The target is a bacterial ester cyclase: MESRRKRIVREFYEQVWDRQVVQLLPSMFHSEFTFRSSLNCTLVGYEEFSRYVQWLTSTLGDYATEIREVIEEGAQVCAKLRFEGEHRKVFFGHAPSNQRVWWDGVAIFTFDEDLVRDLWVLGDVYGLTRRMGGLSDAIEFTRSRGRSDKA

The starting binder is a nanobody, numbered sequentially along its chain: QVQLVESGGGLVQPGGSLRLSCAASGFTISGYAMGWYRQAPGKQRELVARFYFIGFAFYADSVKGRFTISGDNAKNTVYLQMNSLKPEDTAVYYCNALRSISAFDSELYTYWGQGTQVTVSS

Folding the sequences together gives this model.
Amino acid sequence: MESRRKRIVREFYEQVWDRQVVQLLPSMFHSEFTFRSSLNCTLVGYEEFSRYVQWLTSTLGDYATEIREVIEEGAQVCAKLRFEGEHRKVFFGHAPSNQRVWWDGVAIFTFDEDLVRDLWVLGDVYGLTRRMGGLSDAIEFTRSRGRSDKA
Amino acid sequence: QVQLVESGGGLVQPGGSLRLSCAASGFTISGYAMGWYRQAPGKQRELVARFYFIGFAFYADSVKGRFTISGDNAKNTVYLQMNSLKPEDTAVYYCNALRSISAFDSELYTYWGQGTQVTVSS
Repeated sequence: MESRRKRIVREFYEQVWDRQVVQLLPSMFHSEFTFRSSLNCTLVGYEEFSRYVQWLTSTLGDYATEIREVIEEGAQVCAKLRFEGEHRKVFFGHAPSNQRVWWDGVAIFTFDEDLVRDLWVLGDVYGLTRRMGGLSDAIEFTRSRGRSDKA
Repeated sequence: QVQLVESGGGLVQPGGSLRLSCAASGFTISGYAMGWYRQAPGKQRELVARFYFIGFAFYADSVKGRFTISGDNAKNTVYLQMNSLKPEDTAVYYCNALRSISAFDSELYTYWGQGTQVTVSS
């Protein structure tokens, strides 16, 4: 039987990311939770995170998360993931290709009791940007600072 | 030691514009989620805008379309361009830095500037 914490992690990707049901966040996360991402986002709380979900899923259409493996130790749950979506808007400085892009990553959820206090995500951004940008991607990756402006 | 110094506040008429600057020292802004908060007298401090690395920026509904956050990594400075200013935008504006990643420390670091007054009145 799968633990409650593992079930929360699976439901999070299915409902919040794949279906954008951000109204479920209070049943999974503490109100002051932190989200830290290798996409270089640091977000605090439901509103910031919900706006980020909306932004990413509009940038990458038909967004999907595949969970490959889930490991639990103490108050932490680690998930091996593949993220994917259709590249519809500027992403890491690359014009939309209208092709599906993907990258793999690891997410570590730290629980306080039965709610997530912190979510740390490390994704293979190098592989992603190389597949989007071609042969000189290492230099482009190190200079890529995301654009300011407009949500 | 970490410092955030805001400038560019002042008195402006409704419909006018101001550009706030926040110069950071003691750390590199590229490692932080940089943001602007404001606090009007008798009210709680509220998040106005926050800039994230990947081209994502958050804006409060009350300022969306009028305010723009931006940064200059070479000058280690964050800006808030405020257009179409309204009397309700009157507040002390604070620069804020929130640490985005720590490989060895899971603590979230938050730094605040001293604030700069913006007054919008006819």

The site spans target strand residues N40 to L43 and a helix bearing E47, E48, R51, Y52 and W55. The binder's CDR2 makes most of the contacts, CDR3 reaches the strand, and binder R50 and D61 form salt bridges with target E48 and R51, respectively. All structures and effects on binding here are computed, not measured in a laboratory. Changes are always to the binder, and each mutant is built on and compared with the running best.

Does F56S, replacing a CDR2 ring that rests against target R51, Y52 and W55, disrupt association?

Prediction: Yes, severely. No reliable pose emerges, probably because serine is too small and polar to cover this aromatic patch.

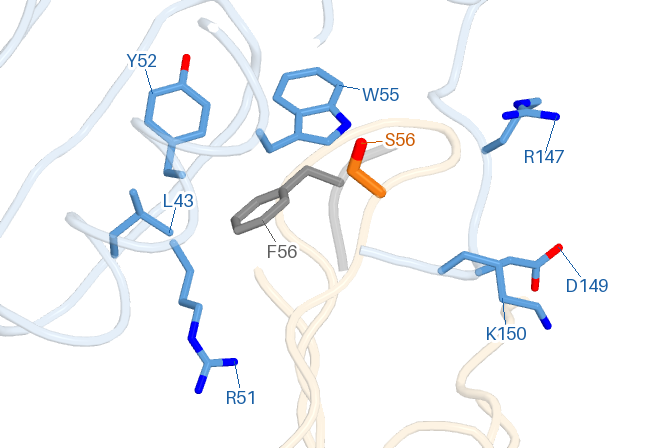
F56S laid onto the earlier pose near target R51, Y52 and W55, with the old side chain gray, the new one orange and target residues blue. Here and below, any dashes link polar atoms that lie close in one sampled model; the text follows the consensus of the predictions, so the two can differ.

Binder Y52 lies along target C41 to L43 and hydrogen-bonds to E48 and the T42 backbone. Binder I54 touches target L39, C41, W55 and F92, while CDR3's L98 meets target T42. Should we worry about Y52F/I54L/L98F?

Prediction: Yes, binding should worsen greatly. The binder's placement is uncertain. Losing the tyrosine hydroxyl may matter, but this mutant cannot separate the three changes.

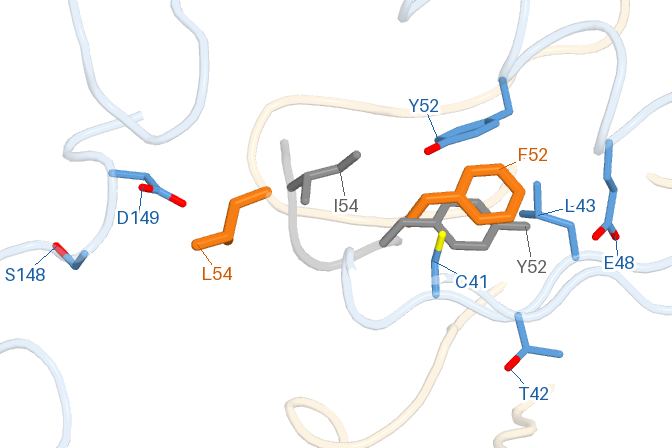
Y52F/I54L near target C41, T42, L43 and E48.

CDR1's A33 grazes target T42, and CDR3's I101 grazes target S37 and W120. Would binding be better or worse after A33S/I101M?

Prediction: Better, and both changes carry forward. S33 brushes target N40 and T42, while M101 has no lasting partner, so the contacts do not explain the gain.

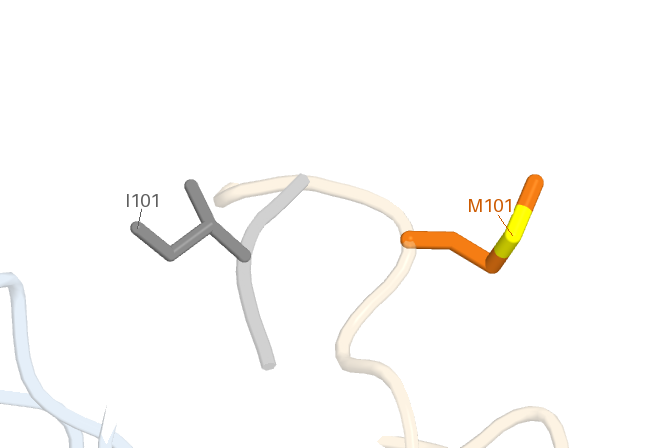
I101M, with the old binder laid onto the new pose.

Binder I54 now lacks a consistent contact, G55's backbone hydrogen-bonds to target W55, and binder L98 touches target T42. Does I54E/G55M/L98N do anything to binding?

Prediction: Yes, it weakens it sharply. No dependable pose is found. Losing glycine's flexibility or making two hydrophobic positions polar could each be responsible.

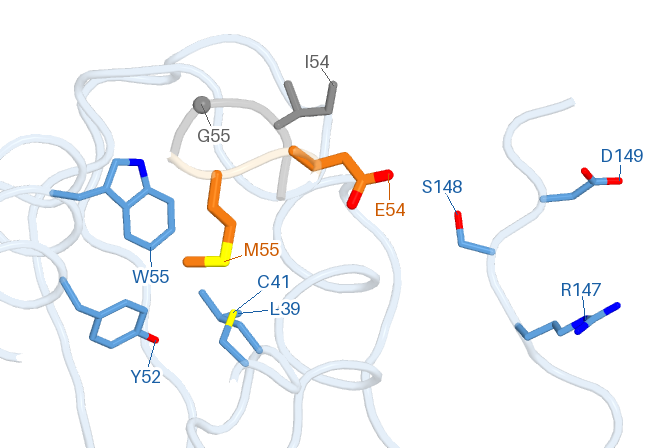
I54E/G55M near target L39, C41, Y52 and W55.

Binder F56 covers target R51, Y52 and W55, while binder F58 lies against target E47, E48 and R51. Can F56D/F58Y be regarded as beneficial?

Prediction: No, it is highly detrimental. The complex is poorly defined. Aspartate on an aromatic patch is the likelier cause, though F58Y is not tested alone.

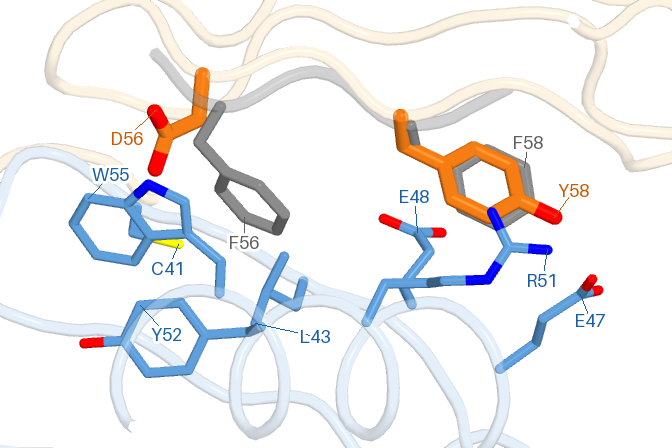
F56D/F58Y laid onto the earlier pose near target E47, E48, R51, Y52 and W55.

Binder Y52 touches target C41 and L43 and hydrogen-bonds to E48. Does Y52F alone disrupt association?

Prediction: Yes, badly. The binder cannot be placed reliably. Only the hydroxyl is removed, which suggests that hydrogen bonding matters here.

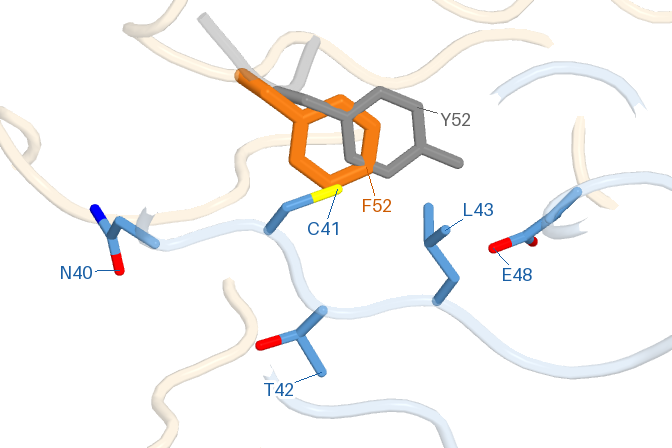
Y52F near target C41, L43 and E48.

Should we worry about Y52Q, which offers target C41, L43 and E48 an amide in place of that same tyrosine?

Prediction: No, it seems to leave binding alone, and the running best stands. Q52 still touches target C41 and L43 but hydrogen-bonds to the T42 backbone instead of E48. Binder R50 and M101 gain packing against target E48 and L122, respectively. A polar tip with enough reach may matter more than the ring.

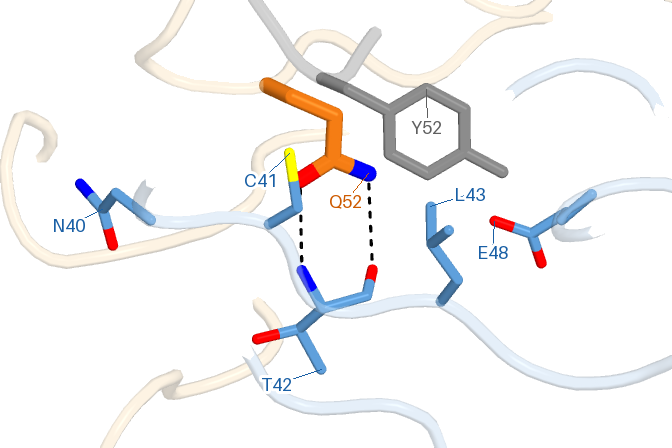
Y52Q near target C41, T42, L43 and E48.

CDR1's S30 only brushes target N40. Would binding be better or worse after S30R?

Prediction: Neither, it should be similar, so S30 stays. R30 forms a salt bridge with target E140, perhaps offset by binder L108 losing contact with target T34.

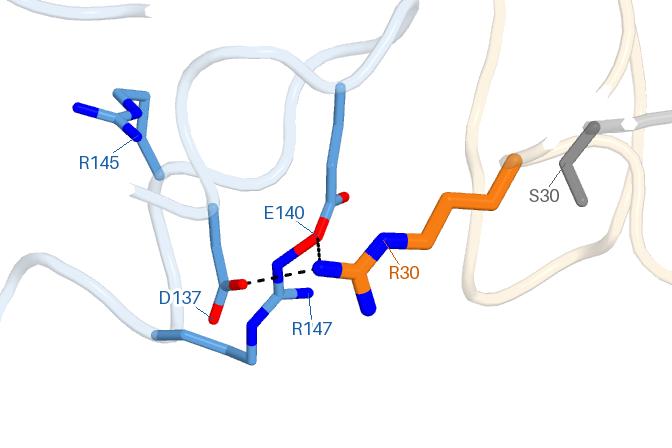
S30R near target D137, E140, R145 and R147.

Does F56H, swapping the ring against target R51, Y52 and W55, do anything to binding?

Prediction: Yes, it weakens it greatly. No clear pose results. A smaller, more polar ring apparently cannot replace phenylalanine's hydrophobic face.

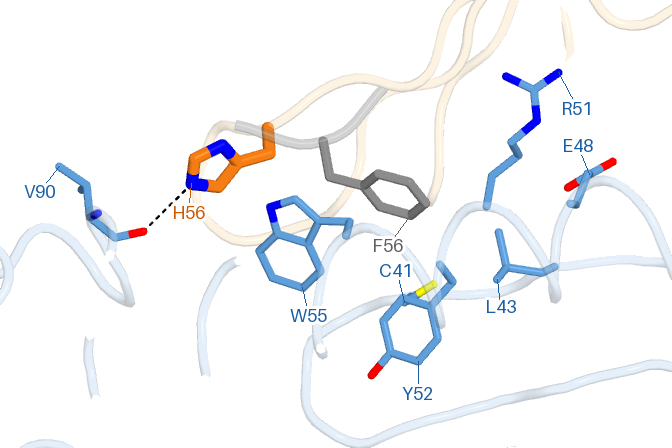
F56H near target R51, Y52 and W55.

CDR3's S106 has no regular partner on the target. Can S106T be regarded as beneficial?

Prediction: Yes, it is beneficial and joins the running best. T106 just grazes target R36, too little to explain the improvement.

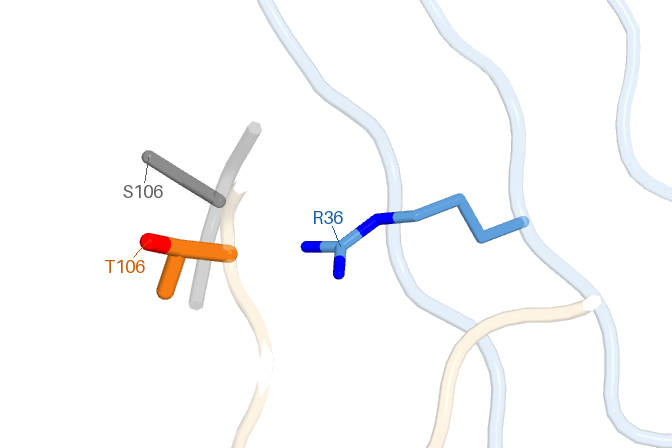
S106T near target R36.

Binder Y52 meets target C41, L43 and E48; binder F56 meets target C41, R51, Y52 and W55; and CDR3's R99 skims target T42. Does Y52H/F56V/R99K disrupt association?

Prediction: Yes, severely. The pose is uncertain. Shortening two central CDR2 side chains is a plausible cause, though no change is isolated.

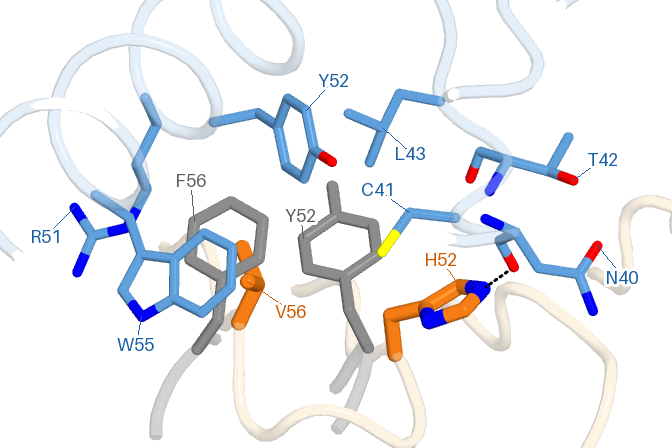
Y52H/F56V near target C41, L43, R51, Y52 and W55.

Binder I54 now rests against target A138 and E140, with a backbone hydrogen bond to A138. Should we worry about I54V?

Prediction: No, binding looks about the same, and the running best is unchanged. V54 keeps that bond and touches target A138 and T142, while binder F53 picks up target L39. The similar branched side chain seems an even trade.

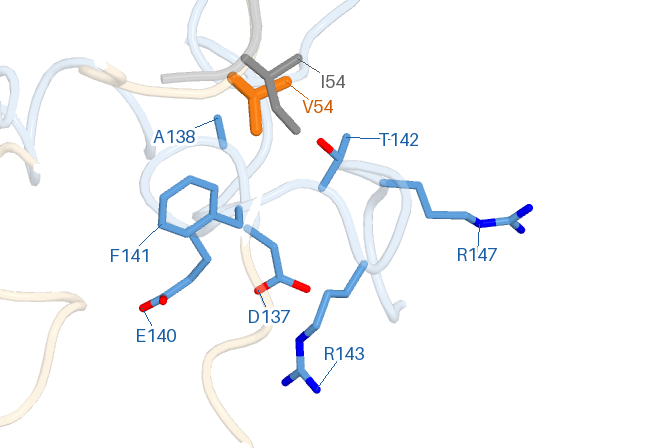
I54V near target A138, E140 and T142.

Would binding be better or worse after R99G, which removes a side chain in only light contact with target T42?

Prediction: Better, and the change is kept. G99 still only skims target T42, but binder S33 now presses against that residue and hydrogen-bonds to its backbone. Binder R50 also gains packing with target E48. Removing bulk may let other residues settle closer.

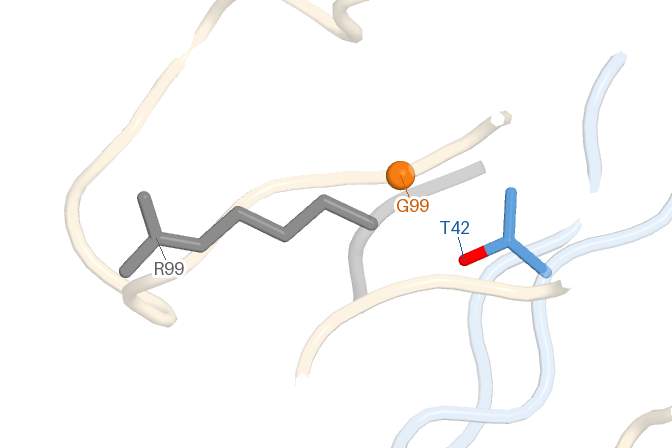
R99G near target T42.

In the running best, F53 touches target C41 and W55, binder I54 touches target A138, T142 and R145, and CDR3's S100 has no stable contact. Does F53W/I54V/S100G do anything to binding?

Prediction: Yes, it strengthens it, and all three changes carry forward. The binder shifts, and W53 and V54 both pair backbone to backbone with target N40. W53 lies against target N40, E140 and F141, and V54 against target L39, C41 and W55. The backbones of binder G100 and M101 hydrogen-bond to target R36 and W120, respectively, and framework V78 reaches target F141. The new fit probably explains the gain, but no single change can be credited.

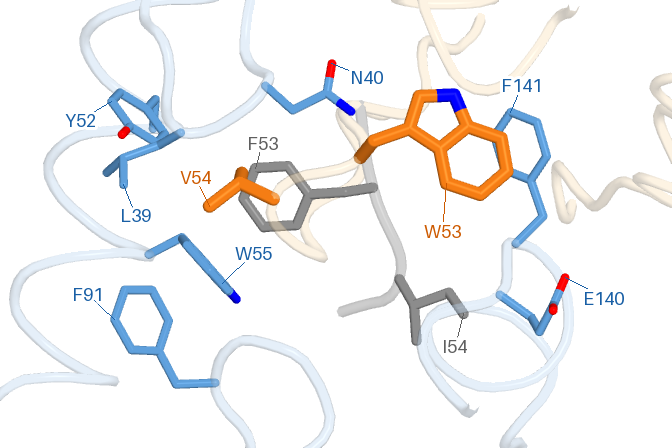
F53W/I54V near target L39, N40, W55, E140 and F141.

Binder Y52 lines target C41 to L43 and hydrogen-bonds to E48, while binder M101 contacts target R36, S37, S38 and W120. Can Y52I/M101G be regarded as beneficial?

Prediction: No, it is strongly detrimental. I52 still touches target C41 and L43, and G101 retains only the backbone bond to target W120. The pose moves, breaking CDR2's backbone pairing with target N40. The missing hydroxyl and lost methionine packing may both contribute.

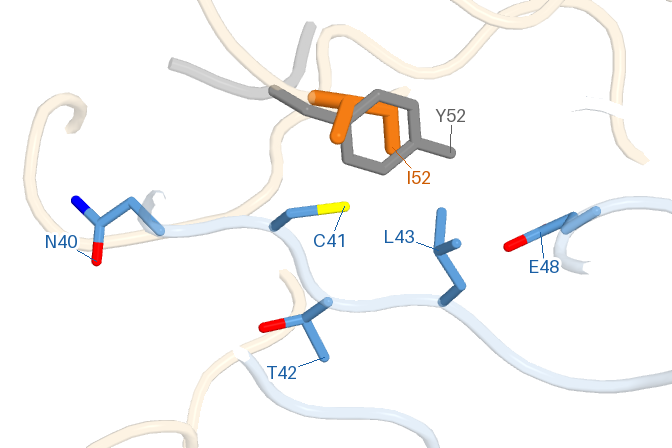
Y52I near target N40, C41, L43 and E48.

Binder S33 hydrogen-bonds to the target T42 backbone, beside binder Y52 on the same strand. Does S33Y/Y52N disrupt association?

Prediction: Yes, drastically. No trustworthy pose appears. Tyrosine may crowd position 33, or asparagine may be too short at 52.

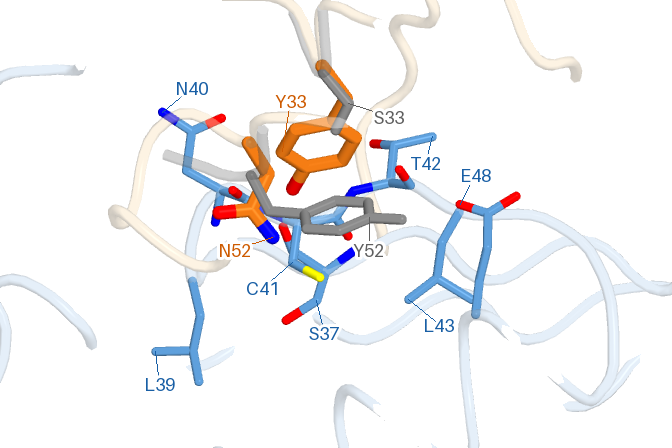
S33Y/Y52N laid onto the earlier pose near target C41, T42, L43 and E48.

Binder F56 covers target R51, Y52 and W55, the backbone of CDR2's Y59 hydrogen-bonds to target R51, and binder G99 grazes target T42. Should we worry about F56Y/Y59Q/G99Y?

Prediction: Yes, binding should worsen greatly. Y56 and Q59 preserve their contacts, and Y56 adds a hydrogen bond to the target Y52 backbone, but Y99 finds no steady partner. The binder shifts, bringing V54 to target F91 and F92 while binder S30 and S33 lose their bonds to target N40 and T42. Renewed bulk at 99 may displace CDR1, though the other changes could share the blame.

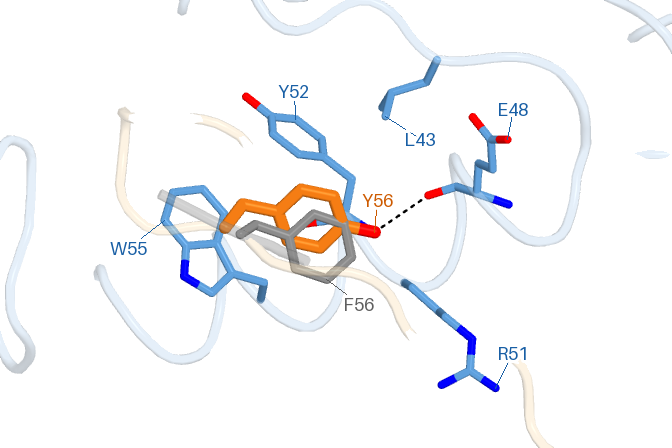
F56Y near target R51, Y52 and W55.

The overall best carries A33S/F53W/I54V/R99G/S100G/I101M/S106T and is predicted to bind far better than the start, with a confidently modelled interface: QVQLVESGGGLVQPGGSLRLSCAASGFTISGYSMGWYRQAPGKQRELVARFYWVGFAFYADSVKGRFTISGDNAKNTVYLQMNSLKPEDTAVYYCNALGGMSAFDTELYTYWGQGTQVTVSS

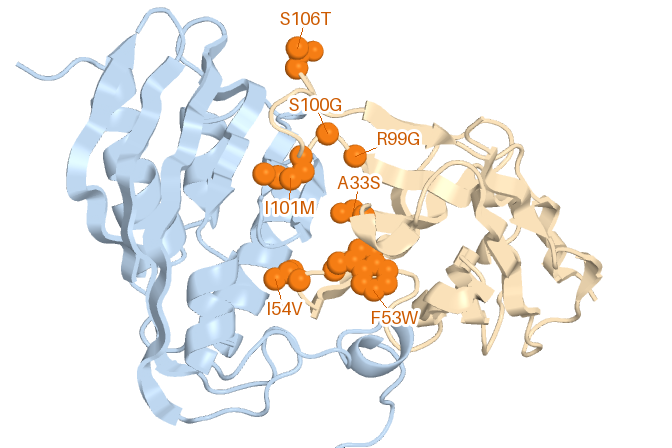
The final complex, with the target pale blue, the binder pale orange and side chains that differ from the start as orange spheres.

For this target, the predictions favor a CDR2 that grips both strand and helix. They favor phenylalanine at binder position 56, against target R51, Y52 and W55, and a long hydrogen-bonding side chain, tyrosine or glutamine, at binder position 52. Binder W53, V54 and G100 are favored as a set, in a pose that pairs CDR2 with the target N40 backbone and reaches target F141.

Around that core, they favor small residues facing target T42, namely binder S33 and G99, along with T106. Binder M101, introduced together with S33, ends up covering target R36 to S38 and W120. The predictions argue against serine or histidine at 56, a side chain without a polar tip at 52 and, less certainly, bulk at 33 or 99.